The target was a UxaA family hydrolase from Gilvimarinus. Its binding site combined strands and loops, with hydrophobic side chains alongside a few charged ones.

Target sequence: MTSLAGPLQLLLLHPADNVLISVQNLCAGTKVEVEGLCYQMVEPIPVGYKVARFDLSVGTKIMRYGVPIGSLFHPVKAGGLVHLHNLQSDYLASHTRQSVIQQNPYRSNSGE

Starting nanobody (VHH): EVQLVESGGGLVQAGGSLRLSCVASGIGANLLVMAWYRQPPGNERDWVATIRGSKTYYADSVKGRFTVSRDNAKNTLYLQMNSLEPEDTATYYCWDLIKGIWGQGTLVTVSS

Computed backbone of the complex, before any changes:
Amino acid sequence: MTSLAGPLQLLLLHPADNVLISVQNLCAGTKVEVEGLCYQMVEPIPVGYKVARFDLSVGTKIMRYGVPIGSLFHPVKAGGLVHLHNLQSDYLASHTRQSVIQQNPYRSNSGE
Amino acid sequence: EVQLVESGGGLVQAGGSLRLSCVASGIGANLLVMAWYRQPPGNERDWVATIRGSKTYYADSVKGRFTVSRDNAKNTLYLQMNSLEPEDTATYYCWDLIKGIWGQGTLVTVSS
């Protein structure tokens, strides 16, 4: 092999992430090695999408580049797509918390 | 807000060279993990190259002909394209994998 770098299919942006980012469209069943670990796509993954590194349960915070971006409301298997069909943003959670604060009778109306 | 603007596209004869630029601007602009993609007429976007730190990755179709690089002082990503072929005709896009943003693209046409 004379290539300086092989084809890139998935990328781990940060060691704390529980998702990988697809660099290319990937068919179900495709096996990809990322930093010495092997992952198998369990469904088609479009380019630029998040792929679960592990089996992840409901309520798991999704970490992307070391930052929580939301929480799962459906479970996902390793190699499965993480997107709007199973991922809820933390903005929605913050919006729900704001509603609870506004119903507190002892709190002054200087809310967030 | 970070924006990406590509430039340097144009018409070139087969065997020629072009250098594309992608300038990142705005608060938080950086070039930590960046990629080039291309969209041939009537086709989907194809991955071309990725740069992460000192590591570079290339699609097999461009290895040895294209070189991705960056100038952090200018917040500019480059794609040096040599030995161009008519099959390289496409709109070329830069992609910030961390921020999830695309540029608007620059058209490269390679004539035989």

Every structure and outcome here reflects a computer prediction of the interface, and none was measured in a laboratory. Numbering runs sequentially along each chain, not by an antibody scheme. Each trial changed the parent sequence, meaning the best binder so far.

## Trial 1: R52I and I98W

Binder Arg52, in CDR2, touched target Leu11 and Leu13, hydrogen-bonded to the Leu12 and Leu13 backbone, and formed a salt bridge with Glu35. Binder Ile98, in CDR3, lay against target Leu13 and Tyr65, its backbone hydrogen-bonded to Arg64. Built from the starting sequence, the R52I/I98W variant was predicted to be by far the weaker binder. It had no reliable placement, perhaps because it lost the salt bridge while adding a bulky ring.

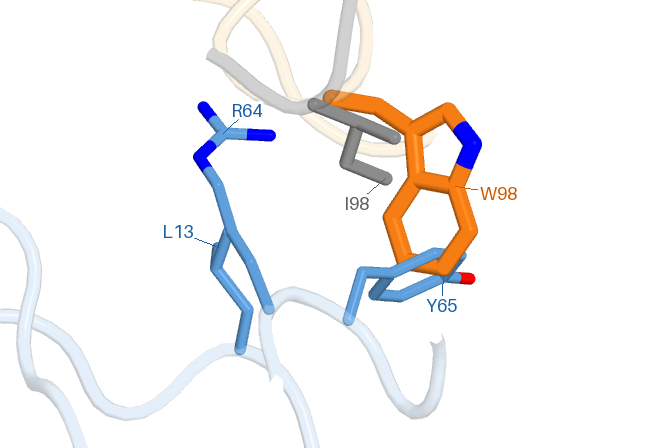
I98W overlaid on the parent's pose, with the old side chain gray, the new one orange, and target Leu13, Arg64 and Tyr65 blue. In every panel, a dashed line is a polar contact in that particular model; a bond that most other predictions lack is treated as absent in the text.

## Trial 2: L32N and I98L

Binder Leu32, in CDR1, leaned on target Tyr65, as Ile98 did. All told, the L32N/I98L variant was expected to bind much more weakly. Its contacts were uncertain, but a polar amide or a differently branched chain may have suited the tyrosine ring poorly.

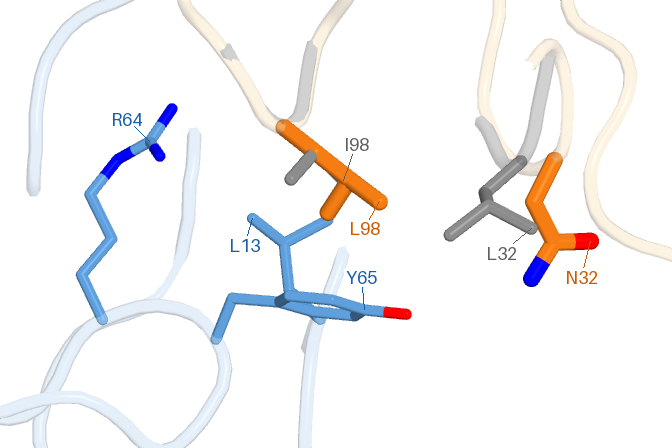
I98L and L32N on the parent's pose, beside target Leu13, Arg64 and Tyr65.

## Trial 3: Y57M and I98M

Methionine replaced both CDR2's Tyr57, which rested on target Leu8, and binder Ile98, beside target Leu13 and Tyr65. These changes rendered the modelled binder far less sticky. No dependable arrangement emerged, possibly because flexible methionines define a surface less firmly than rings or branched chains.

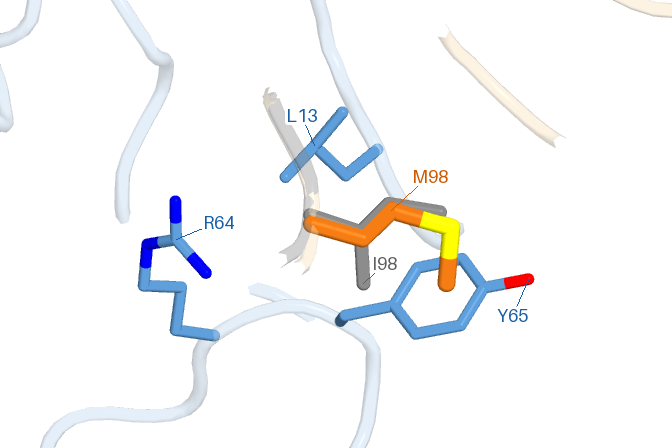
I98M on the parent's pose, near target Leu13, Arg64 and Tyr65.

## Trial 4: Y57L and L97M

Y57L removed the ring next to target Leu8, while L97M altered a CDR3 residue whose backbone hydrogen-bonded to target Arg64. The pair seemed to hurt predicted binding badly, and the binder's position became uncertain. Methionine retains the same backbone groups, so the lost ring was a plausible but unproven cause.

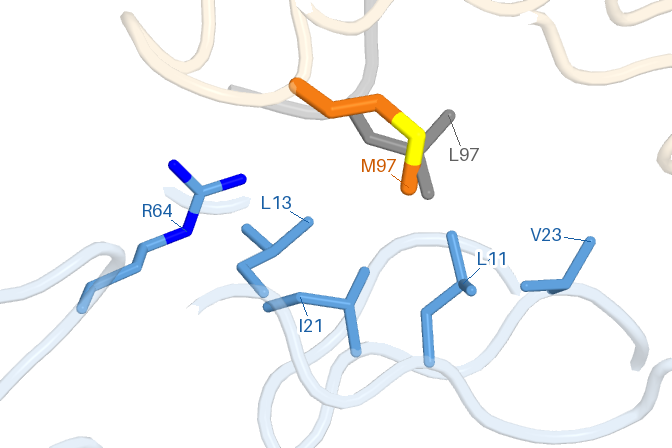
L97M with target Leu11, Leu13, Ile21, Val23 and Arg64.

## Trial 5: T50S and R52W

In CDR2, T50S trimmed a methyl from a residue touching target Leu8, and R52W removed the charged partner of target Glu35. The computed interaction suffered greatly. With no trustworthy complex, lost packing, lost charge and crowding all remained possible reasons.

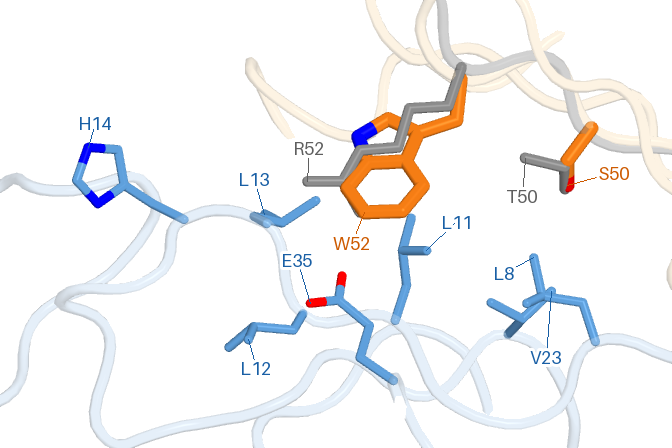
R52W and T50S on the parent's pose, with target residues including Leu8, Leu11, Leu13 and Glu35.

## Trial 6: L32I and Y58N

Binder Leu32 contacted target Tyr65, whereas CDR2's Tyr58 only grazed target Ala5, Gly6 and Pro7. Set against the parent sequence, L32I/Y58N roughly matched its predicted binding and was not kept. Binder Ile32 still met target Tyr65, Asn58 made no lasting contact, and framework Tyr37 gained packing against target Val23. The ring at position 58 appeared dispensable.

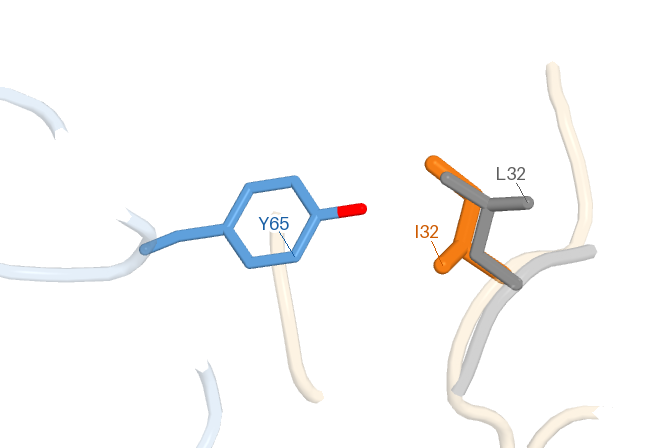
L32I beside target Tyr65.

## Trial 7: Y57K and Y58P

These neighboring binder tyrosines faced the target loop from Ala5 to Leu8. Made from the parent sequence, Y57K/Y58P was the much weaker binder in the prediction. It could not be placed with confidence. A charge beside target Leu8 may have been costly, or proline may have distorted CDR2.

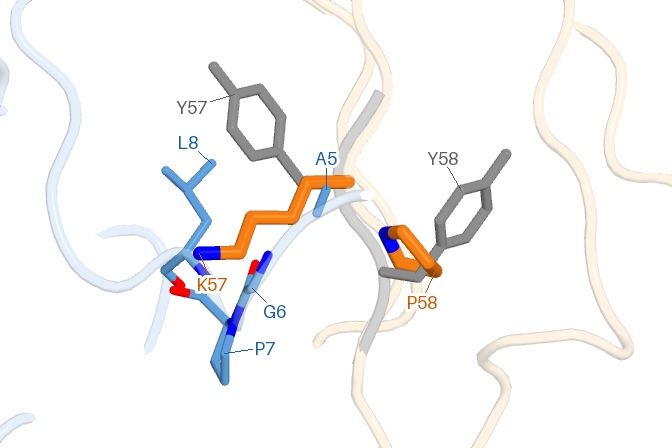
Y57K and Y58P on the parent's pose, along target Ala5, Gly6, Pro7 and Leu8.

## Trial 8: Y58V and I98E

Y58V altered a marginal contact, and I98E put an acid where isoleucine had met target Leu13 and Tyr65. Overall, the variant was predicted to bind far more weakly. Its geometry was unresolved, but burying a carboxylate on that hydrophobic surface was probably unfavorable, even near target Arg64.

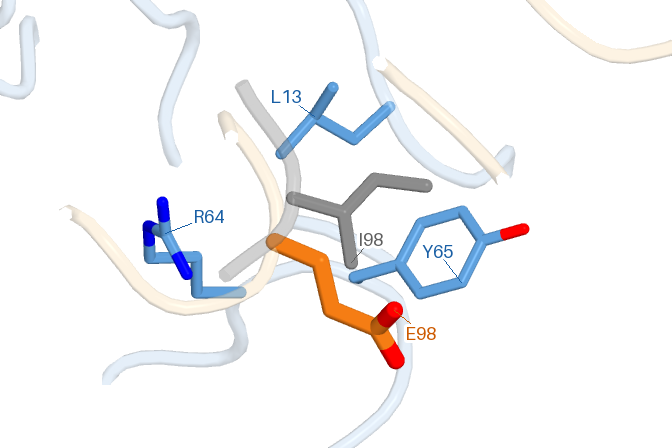
I98E with target Leu13, Arg64 and Tyr65.

## Trial 9: R52K and L97F

R52K kept the positive charge that had paired with target Glu35. L97F enlarged a residue whose only steady contact was its backbone bond to target Arg64. Together they made the modelled binder stickier, and the variant became the parent sequence.

Binder Phe97 kept that bond and settled against target Leu11, Ile21 and Val23. Binder Lys52 lost arginine's polar contacts and merely brushed target Leu11 and Leu12. Covering the hydrophobic patch likely outweighed that loss, although neither change was tested alone.

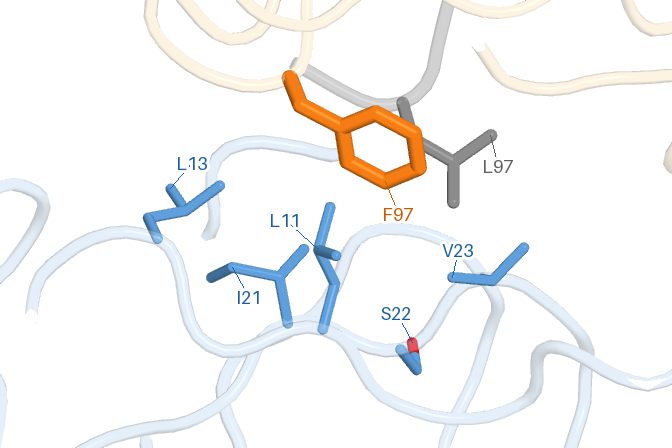
L97F among target Leu11, Leu13, Ile21, Ser22 and Val23.

## Trial 10: K52V and F97W

K52V removed the charge near target Leu11 and Leu12, and F97W expanded the ring on target Leu11, Ile21 and Val23. The combination appeared to damage predicted binding severely. No clear binding mode remained, so oversized tryptophan and the missing lysine were both suspects.

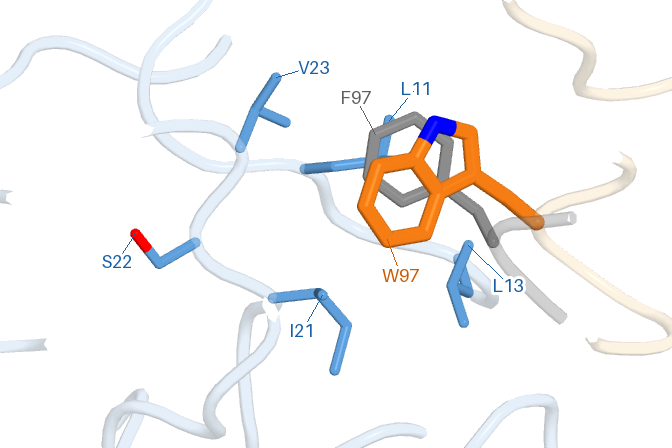
F97W among target Leu11, Leu13, Ile21, Ser22 and Val23.

## Trial 11: V33I and T56L

CDR1's Val33 touched target Leu13, while CDR2's Thr56 had no consistent partner. With V33I/T56L, the computed interaction benefited, and both changes were carried forward. Binder Ile33 still touched target Leu13, and Leu56 made no steady contact. The extra carbon at 33 may have improved the fit, but the contacts did not explain the gain.

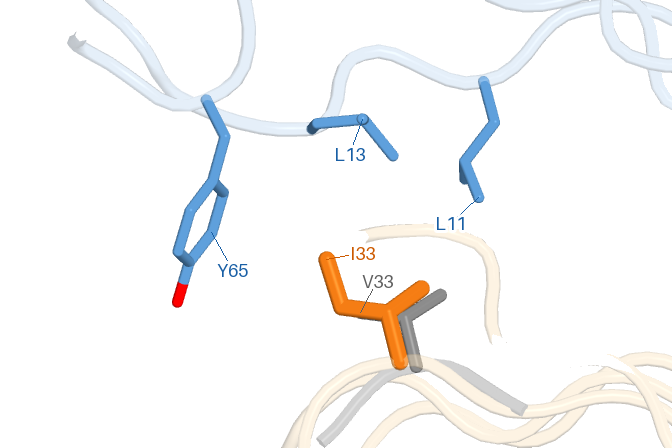
V33I near target Leu11, Leu13 and Tyr65.

## Trial 12: T50E, Y57F and Y58T

Binder Thr50 and Tyr57 both met target Leu8, and binder Tyr58 skimmed target Pro7. In predicted binding, T50E/Y57F/Y58T fell far below the parent sequence. Its placement was unreliable. A charge beside target Leu8 was one likely burden, though the loss of binder Tyr57's hydroxyl could also have mattered.

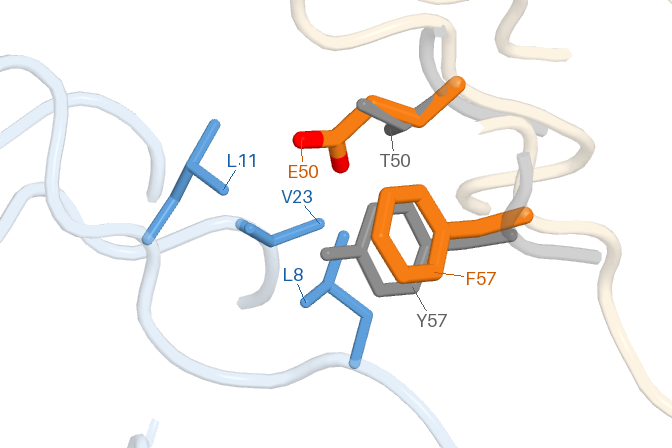
T50E and Y57F on the parent's pose, near target Leu8, Leu11 and Val23.

## Trial 13: L32P, A59H and F97L

Binder Leu32 now only grazed target Tyr65, CDR2's Ala59 had no stable contact, and Phe97 covered target Leu11, Ile21 and Val23. Derived from this parent, L32P/A59H/F97L was predicted to be the weaker binder.

The binder shifted, with Pro32 still grazing target Tyr65 and His59 unengaged. Binder Leu97 kept its backbone bond but packed only against target Leu13. Binder Lys52, Trp95 and Ile98 gained contacts with target Leu11, Gly48 and Leu13, respectively, apparently too little to replace the ring.

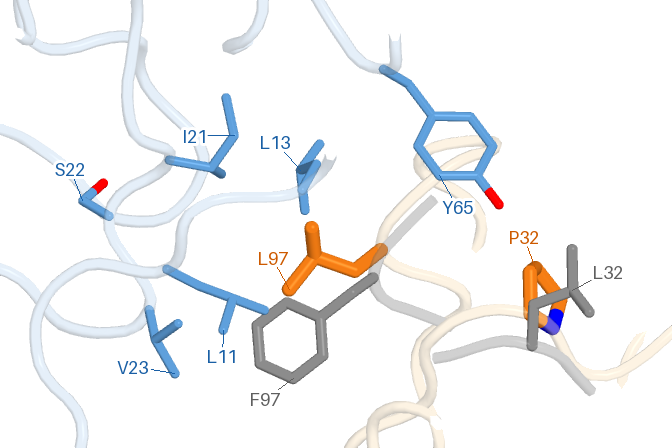
F97L and L32P with target residues including Leu11, Leu13, Ile21, Val23 and Tyr65.

## Trial 14: L32Y, I33A and F97Y

L32Y enlarged the residue grazing target Tyr65, I33A shrank the one on target Leu13, and F97Y added a hydroxyl to the ring on the hydrophobic patch. All told, the variant was expected to bind more strongly, and it became the parent sequence.

The binder repositioned, and its Tyr32 pressed against target Tyr65. Binder Ala33 scarcely reached target Leu13, but binder Tyr97 added that leucine to its existing contacts. Binder Lys52 and Trp95 gained packing on target Leu11 and Gly48, respectively. Alanine may have made room for the rings, so the changes possibly worked together.

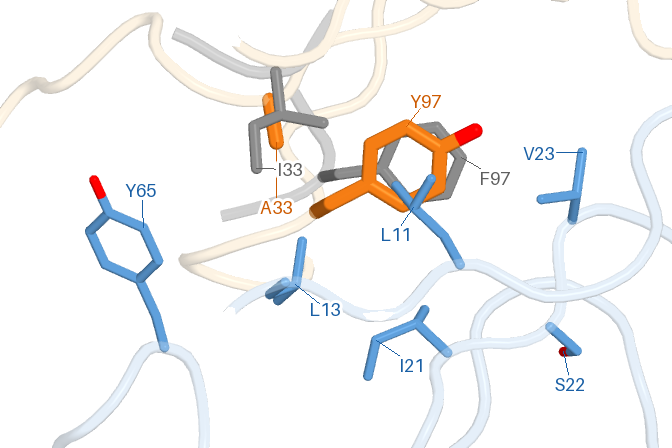
F97Y and I33A with target residues including Leu11, Leu13, Ile21, Val23 and Tyr65.

## Trial 15: Y32G and Y97L

Y32G removed the ring against target Tyr65, and Y97L the ring across target Leu11, Leu13, Ile21 and Val23. The pair seemed to hurt modelled binding greatly. In the shifted complex, binder Gly32 had no steady contact and Leu97 kept only its backbone bond. Binder Lys52 picked up target Leu13, probably poor compensation for the lost aromatic packing.

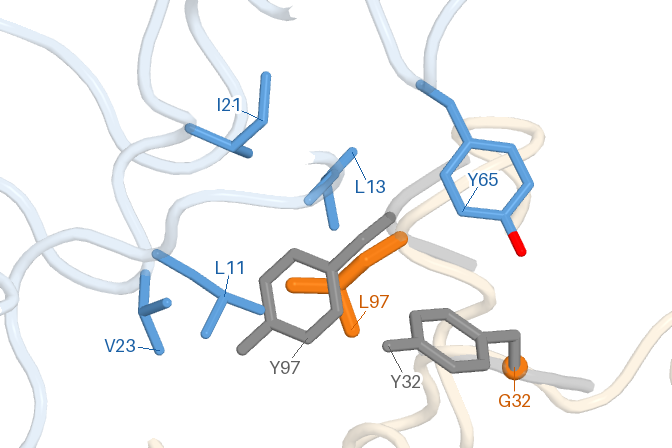
Y97L and Y32G with target Leu11, Leu13, Ile21, Val23 and Tyr65.

## Trial 16: Y97N, K99R and G100T

In CDR3, Tyr97 covered the hydrophobic patch, Lys99 had no regular partner, and Gly100 lightly touched target Arg64. With Y97N/K99R/G100T, the predicted interaction suffered heavily. No convincing complex formed. Small, polar asparagine probably left the patch uncovered, and replacing glycine may have strained the loop.

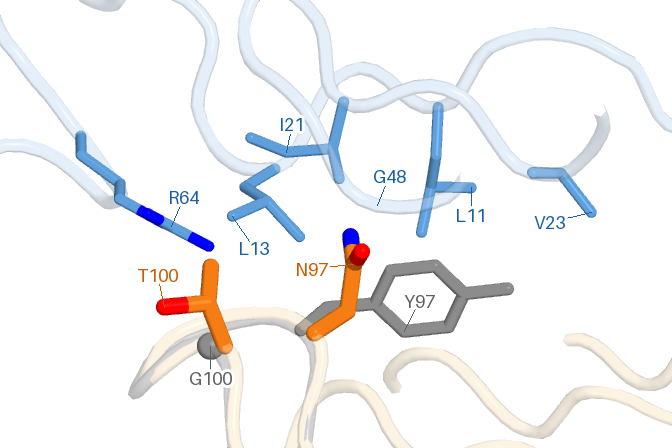
Y97N and G100T on the parent's pose, with target Leu11, Leu13, Ile21, Val23, Gly48 and Arg64.

## What the predictions favored

The best design came from trial 14 and was predicted to bind far better than the start. It carried L32Y, V33A, R52K, T56L and L97Y.

Final sequence: EVQLVESGGGLVQAGGSLRLSCVASGIGANLYAMAWYRQPPGNERDWVATIKGSKLYYADSVKGRFTVSRDNAKNTLYLQMNSLEPEDTATYYCWDYIKGIWGQGTLVTVSS

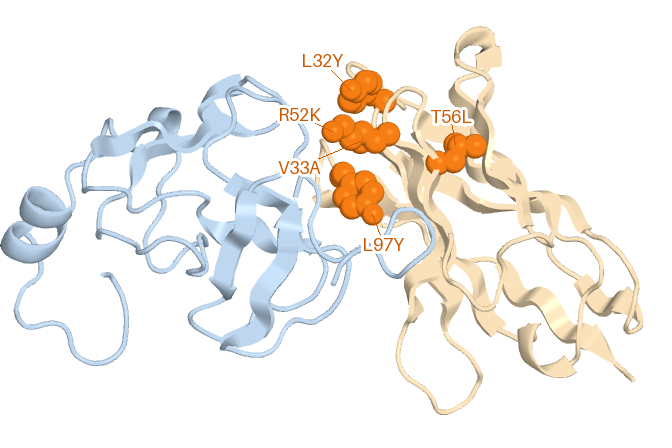
The final complex, with the target pale blue, the binder pale orange, and side chains that differ from the start as orange spheres.

The predictions favored phenylalanine or tyrosine at binder position 97, covering the target's Leu11, Ile21 and Val23. The best combination joined Tyr97 with a small residue at 33 and a tyrosine at 32 against target Tyr65. Position 52 appeared to want a positive charge: in the final model, binder Lys52 paired with target Glu35 and hydrogen-bonded to the target's Leu12 backbone.

The predictions also favored keeping binder Thr50 and Tyr57 against target Leu8, and binder Ile98 against target Tyr65, with the backbones of 97 and 98 bonded to target Arg64. Untested aromatics completed the interface: framework Tyr37 met target Val23 and Val47, framework Trp47 met target Pro7, Leu8, Val23 and Gln24, and CDR3's Trp95 met target Gly48.

The changes to avoid were charges at 50, 57 or 98, hydrophobic residues at 52, and nonaromatic residues or tryptophan at 97. Even conservative replacements at 50, 57 and 98 appeared only in variants with much weaker predicted binding. Because every trial combined changes, these preferences remained inferences.